Fitting a nanobody to a Streptomyces protein

A surface that mixes large nonpolar side chains with charged ones poses a double problem: a binder must cover the nonpolar groups closely while leaving each nearby charge access to water or a polar partner. The target here, a putative peptidoglycan binding domain-containing protein from Streptomyces, has such a site, with tryptophan and leucine in a loop and tyrosine, isoleucine and glutamates on helices. All structures and binding outcomes described here are computed, not measured.

Target sequence: MSATGGEVPPSAAPPAELAPSSLRRGDQGPQVAVLQNRLKEVWLYHGDTDGNFNDRVENAVRIYQSYKAIQGDPAGVYGPNTRRTLEAETTGQGRD

Starting nanobody (VHH) sequence: QVQLQESGGGLVQAGGSLRLSCTTSGFTIDDYILSWFRQAPGEEREFVGAIIVSIDLTYYADSVKGRFTISRDNAKNTFYLQMNSLKTEDTAVYYCAAKDRSLPGSARKQYWGQGTQVTVSS

Predicted complex (target, then binder):
Amino acid sequence: MSATGGEVPPSAAPPAELAPSSLRRGDQGPQVAVLQNRLKEVWLYHGDTDGNFNDRVENAVRIYQSYKAIQGDPAGVYGPNTRRTLEAETTGQGRD
Amino acid sequence: QVQLQESGGGLVQAGGSLRLSCTTSGFTIDDYILSWFRQAPGEEREFVGAIIVSIDLTYYADSVKGRFTISRDNAKNTFYLQMNSLKTEDTAVYYCAAKDRSLPGSARKQYWGQGTQVTVSS
């Protein structure tokens, strides 16, 4: 009987209540690309899905926070309160 | 039910101006994002601009910023796209659209008009 792969679950999985890092202007990576797709789904971002948190992404986050009356995150910063609201209504796959 | 209808499209010379209208019915516009999109033949649909009526804020694609303006007339249930300094690359079918204020779950409805052709000649 073969053993299951064991190198991942115990060391890689801290408690699920750890929040993802906030995203802000200057950040890069796949999490920013997912954010860009979610913002397209709510019609607030229409630039490239390039994974760069630029001025356009910051403006879209700031507008979203105002439009949804989100409290607790700095303006233009995609924090846990903004993420919770945006993820509840989007898929992350983009417009379609 | 919910309906949107564009009008005002046509042929215009480059550098000219044109105003599109979108007449809405069947919903309270204060609860919506009202938007213009466009699509040239063989191209993907492209965002042009939007108004978030509840906070009276407009937002535009970079390609049209400074040239296009969105406004509204609530008494006529109409919102407008004023297009100035038109370029040949603005040639497209223009659609108006409305998206419900997004609530979690099934509140994410969107509605589209049928489109109006804008042709910009050089």

Numbering is sequential along each chain and follows no antibody scheme. In the starting design, binder residues from CDR1 and CDR3 surround target Trp43, all three CDRs meet target Tyr67, and the framework rests against target His46. Each candidate is made from, and compared with, the baseline, meaning the best design so far.

1. K99Y puts an aromatic ring in place of a CDR3 lysine that lies against target Trp43. The change is predicted to be damaging, and the baseline stands. No reliable bound arrangement emerges, so new contacts cannot be assigned. A rigid, neutral ring may be a poor substitute for a flexible, positive side chain near the target's glutamates.

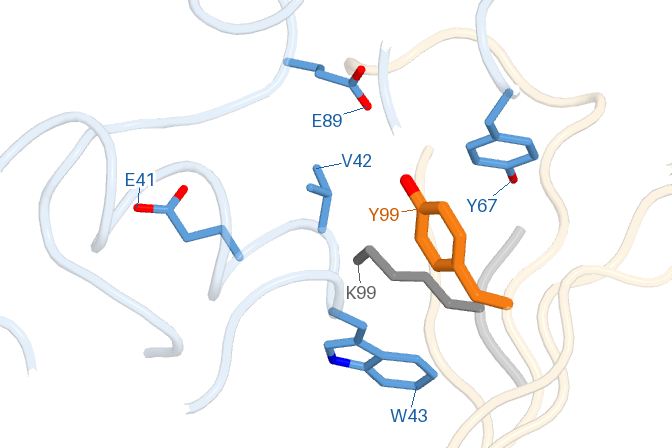
K99Y laid onto the earlier pose, with the old side chain gray, the new one orange, and target Glu41, Val42, Trp43, Tyr67 and Glu89 blue. Throughout, dashed lines are the polar contacts of just the one model drawn; some don't hold up in repeat predictions, and the text doesn't count them.

2. Binder Ile33, in CDR1, touches target Trp43 and Tyr67, and I33R replaces it with arginine. This candidate is expected to be a weaker binder and is set aside. Its position on the target is uncertain, but burying a long, charged side chain in a nonpolar space is a plausible cost.

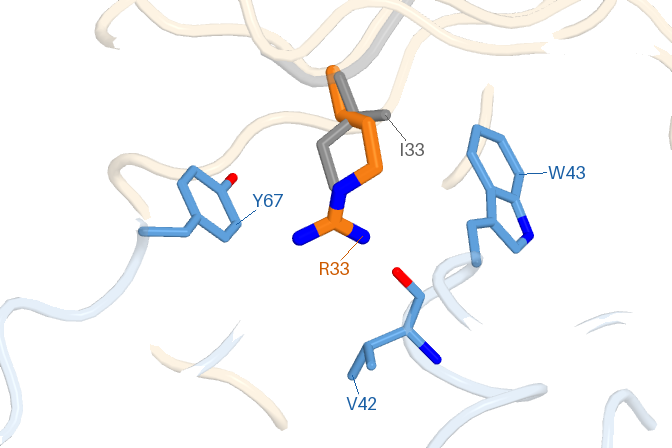
I33R laid onto the earlier pose, with target Val42, Trp43 and Tyr67.

3. A97F adds a phenyl ring to binder Ala97, a CDR3 residue whose methyl group meets target Trp43. The change is computed to be unfavorable and is dropped. The complex cannot be modelled with confidence; perhaps the ring claims space that the tryptophan needs.

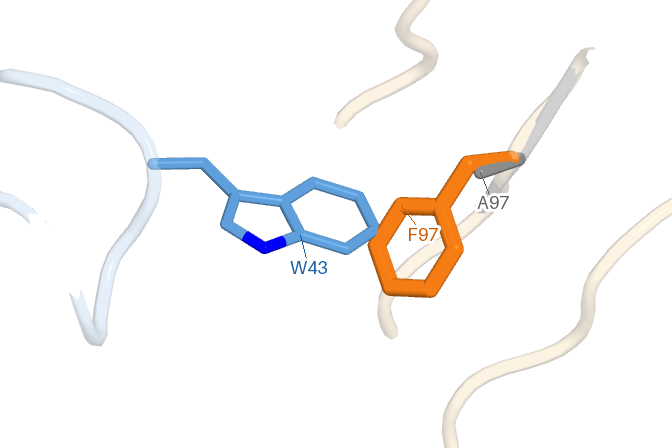
A97F laid onto the earlier pose, beside target Trp43.

4. A97V places valine at the same contact with target Trp43. The candidate is predicted to bind worse, so alanine stays. Again there is no dependable placement. Taken with the phenylalanine result, this suggests little spare room, even for a modest nonpolar addition.

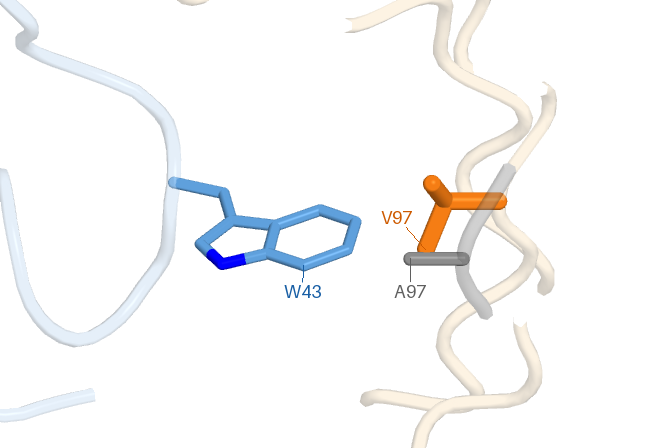
A97V beside target Trp43.

5. Y59K exchanges a CDR2 tyrosine, which rests on target Leu44, for lysine. The modelled interface deteriorates, and tyrosine is kept. Without a trustworthy structure the cause is unclear, although a positive charge may be unwelcome beside the leucine.

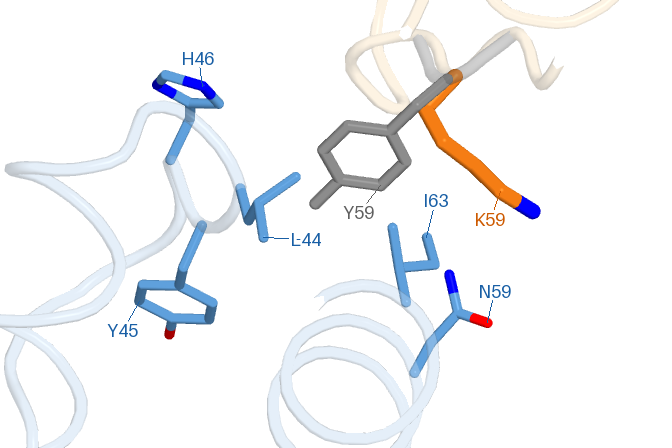
Y59K laid onto the earlier pose, with target Leu44, Tyr45, His46, Asn59 and Ile63.

6. A98M lengthens binder Ala98, a CDR3 residue that only grazes target Trp43. The change is predicted to be tolerated, with no gain to carry forward. Methionine likewise hardly reaches the tryptophan, and binder Ile33 loses contact with target Tyr67. Unlike its neighbor at 97, this side chain probably points away from the closely fitted surface.

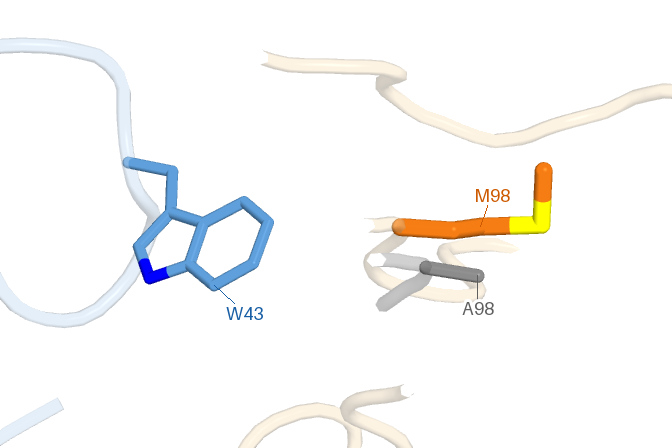
A98M near target Trp43.

7. Y59N substitutes a small amide for the binder ring that lies on target Leu44. Predicted binding is about the same, and the baseline remains. The asparagine scarcely brushes Leu44, while binder Phe37 no longer meets target His46. In this design, at least, the ring appears dispensable, so its removal alone is unlikely to explain the lysine result.

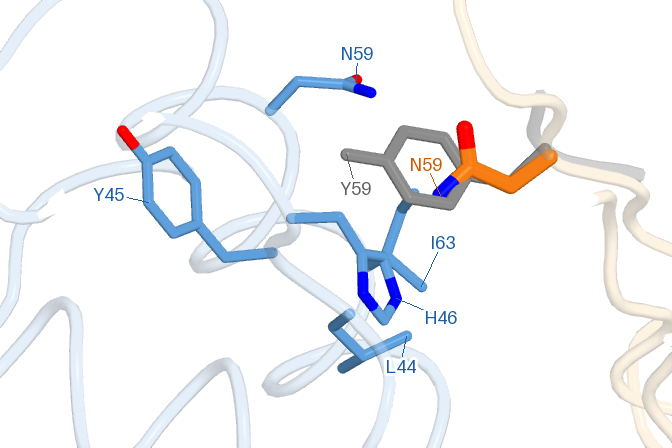
Y59N with target Leu44, Tyr45, His46, Asn59 and Ile63.

8. I33L moves the branch point of the CDR1 side chain that touches target Trp43 and Tyr67. The change is predicted to be advantageous, and this candidate becomes the baseline. Leu33 keeps those partners and also reaches target Leu44, while binder Trp112 comes against Trp43. Because leucine and isoleucine are isomers, the benefit probably comes from shape: branching farther from the backbone seems to fill this nonpolar space more fully.

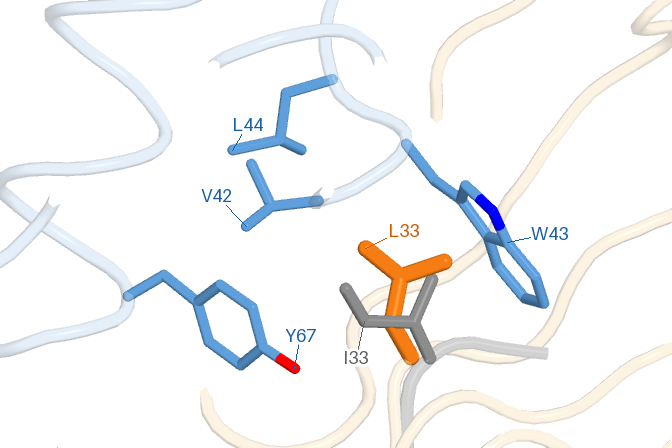
I33L with target Val42, Trp43, Leu44 and Tyr67.

9. K99R exchanges one positive side chain for another. In the Leu33 baseline, binder Lys99 lies along target Val42 and Trp43, hydrogen bonds to the Glu41 backbone and forms a salt bridge with Asp96. The modelled interface improves, and Arg99 is carried forward with Leu33. Arginine still covers Val42 and Trp43 but trades the lysine's polar contacts for a salt bridge with target Glu89; binder Phe37 parts from target His46. The broad guanidinium group may pair well with this glutamate, an ionic interaction that tyrosine cannot offer.

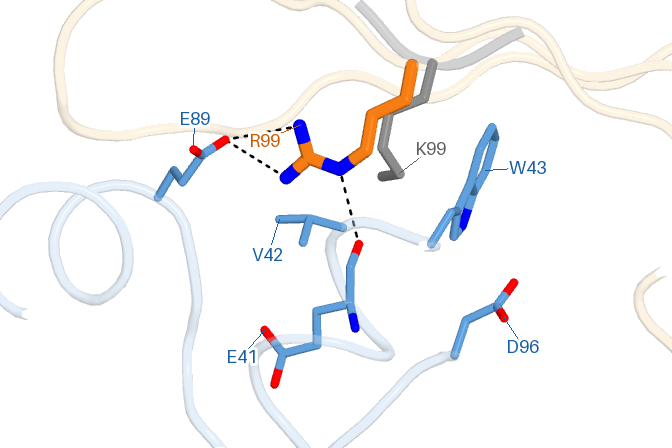
K99R with target Glu41, Val42, Trp43, Glu89 and Asp96.

10. Y59T puts threonine in place of binder Tyr59, which now hydrogen bonds to the backbone of target Trp43 as well as touching Leu44. The candidate is predicted to bind far worse and is discarded. No convincing complex is obtained. Threonine may be too short to keep these interactions, yet size alone cannot be the rule, since asparagine is tolerated in candidate 7. Threonine's branching or the altered baseline could account for the difference.

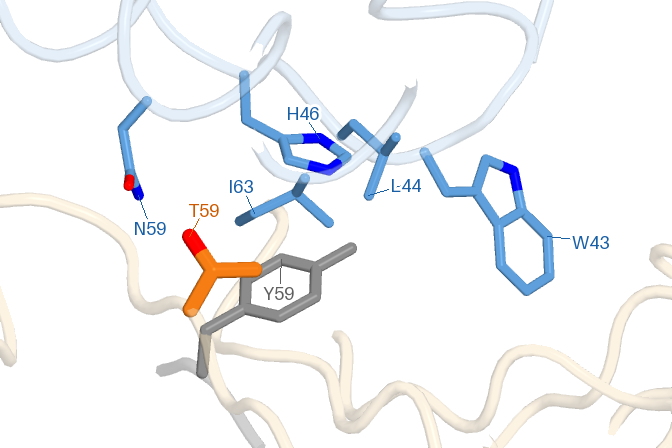
Y59T with target Trp43, Leu44, His46, Asn59 and Ile63.

11. Binder Leu57, in CDR2, sits against target Ile63, and L57Y converts it to tyrosine. This candidate is expected to be a stronger binder, and Tyr57 joins Leu33 and Arg99 in the baseline. The tyrosine preserves the Ile63 contact and adds a hydrogen bond to target Asn59. Elsewhere, the backbone of binder Arg99 gains a hydrogen bond to target Tyr67, and binder Lys109 settles against target Glu89. A nonpolar ring with a polar tip appears well matched to an isoleucine lying beside an asparagine.

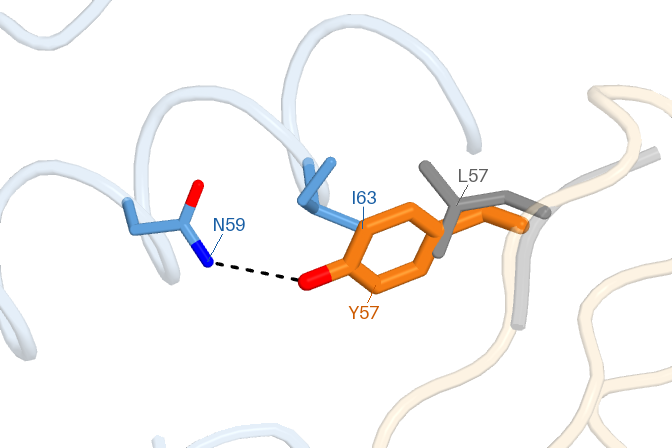
L57Y with target Asn59 and Ile63.

12. P104H replaces a CDR3 proline that touches target Ala88. The change is computed to be neutral and is not adopted. Histidine finds no consistent partner on the target, which suggests that the contact with Ala88 contributes little.

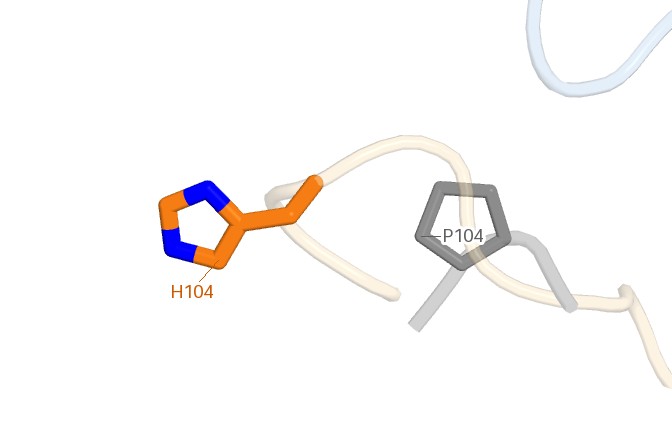
P104H, with the old binder laid onto the new pose and no target residue close enough to draw.

13. Q110R introduces a positive charge where binder Gln110, in CDR3, flanks target Trp43. The result is computed to be unfavorable, so glutamine stays. Arginine still touches Trp43, reaches target Asp96 and hydrogen bonds to the backbones of target Glu41 and Asp96. However, binder Lys109 loses its packing against target Glu89 and its hydrogen bond to that residue's backbone. The local gains may fail to repay the disturbance next door.

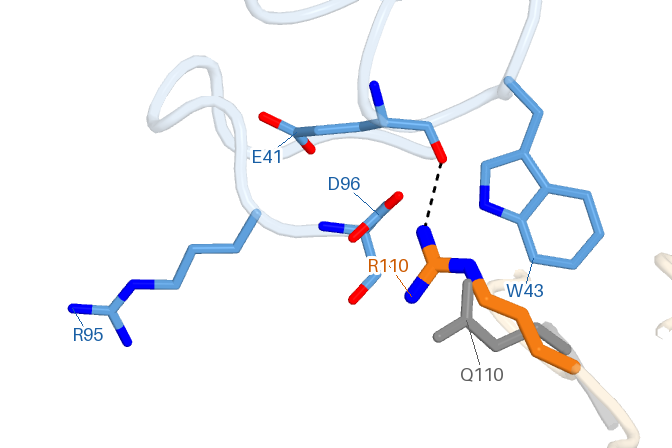
Q110R with target Glu41, Trp43, Arg95 and Asp96.

14. Y57I places isoleucine where binder Tyr57 meets target Ile63 and hydrogen bonds to Asn59. The candidate is predicted to bind worse, leaving the baseline as it is. Isoleucine touches Ile63 but cannot make the hydrogen bond, and binder Lys109 no longer lies against target Glu89. Both leucine and isoleucine thus fall short of tyrosine, consistent with a role for its hydroxyl, although neither comparison separates the hydroxyl from the ring.

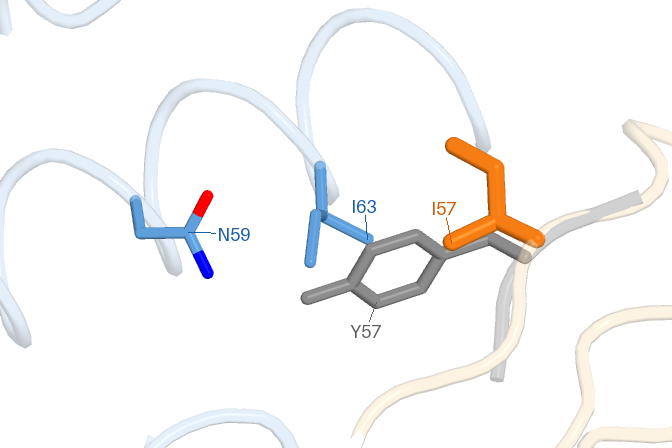
Y57I with target Asn59 and Ile63.

15. Y32F removes the hydroxyl from binder Tyr32, a CDR1 residue in only glancing contact with target Tyr67. The change is predicted to be tolerated but brings no advantage, and tyrosine is retained. Phenylalanine is equally peripheral. The backbones of binder Leu33 and Arg99 lose their hydrogen bonds to Tyr67, and binder Lys109 loses its packing with target Glu89. The contacts do not explain why these losses cost so little.

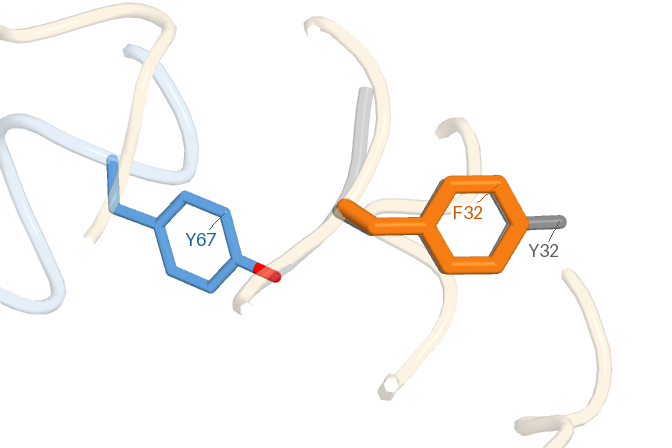
Y32F near target Tyr67.

16. I55M substitutes unbranched methionine for a CDR2 isoleucine that covers target Ser66 and Tyr67. The modelled interface deteriorates sharply, and the change is rejected. Methionine touches the same residues, but binder Leu33 separates from target Leu44, and hydrogen bonds disappear between binder Arg99 and target Tyr67 and between binder Lys109 and target Glu89. The longer, more flexible chain may shift how the whole nanobody sits, though the local contacts do not account for so large an effect.

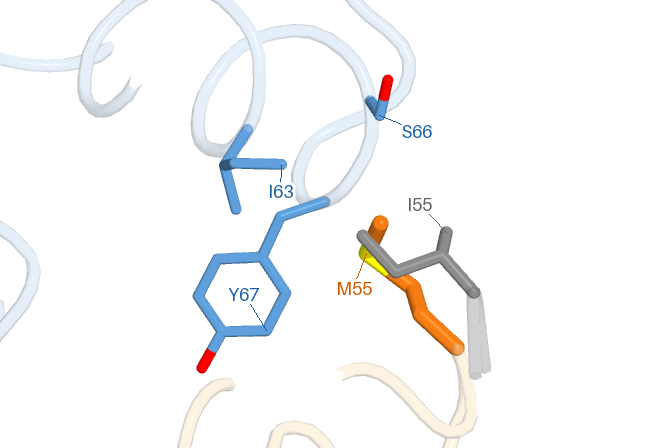
I55M with target Ile63, Ser66 and Tyr67.

17. L33V shortens binder Leu33, which contacts target Trp43, Leu44 and Tyr67 and hydrogen bonds to Tyr67 through its own backbone. The candidate is expected to be a much weaker binder, so leucine stays. Valine still meets the aromatic residues but loses Leu44 and the hydrogen bond. Hydrogen bonds from binder Arg99 and Arg101 to target Tyr67, and from binder Lys109 to target Glu89, also vanish. Like isoleucine, valine branches close to the backbone, and its smaller volume probably leaves this space less well filled still.

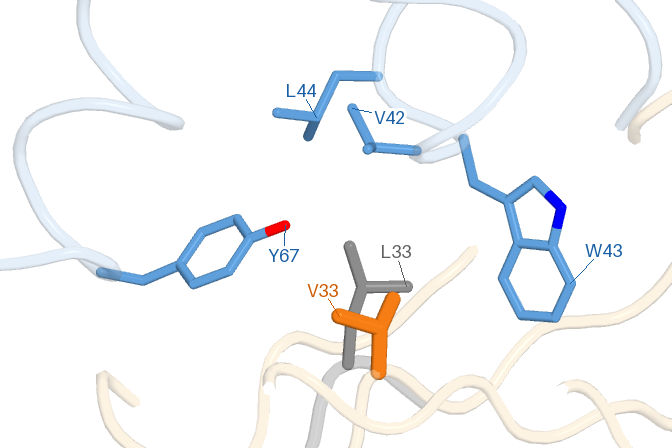
L33V with target Val42, Trp43, Leu44 and Tyr67.

The best design overall is candidate 11, which carries I33L+L57Y+K99R. It is predicted to bind far better than the starting design, and its interface is modelled with moderate confidence.

Final sequence: QVQLQESGGGLVQAGGSLRLSCTTSGFTIDDYLLSWFRQAPGEEREFVGAIIVSIDYTYYADSVKGRFTISRDNAKNTFYLQMNSLKTEDTAVYYCAARDRSLPGSARKQYWGQGTQVTVSS

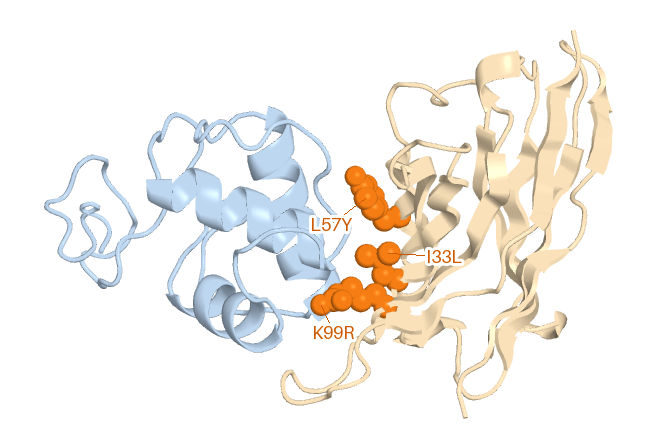
The whole final complex, with the target pale blue, the binder pale orange and the side chains changed by I33L+L57Y+K99R as orange spheres.

For this target, the predictions favor a closely fitted nonpolar surface around Trp43, Leu44 and Tyr67. On the binder, that means leucine at 33 to span the cluster, a small alanine at 97 against the tryptophan, and isoleucine at 55 against the tyrosine. They also favor side chains that combine packing with a polar contact: tyrosine at 57 for target Ile63 and Asn59, and arginine at 99 for target Val42, Trp43 and Glu89. Binder Tyr59 and Gln110 are best retained, whereas positions 32, 98 and 104 are indifferent to the changes tried. The predictions disfavor extra bulk at 97, arginine or valine at 33, methionine at 55, isoleucine at 57, lysine or threonine at 59, tyrosine at 99 and arginine at 110.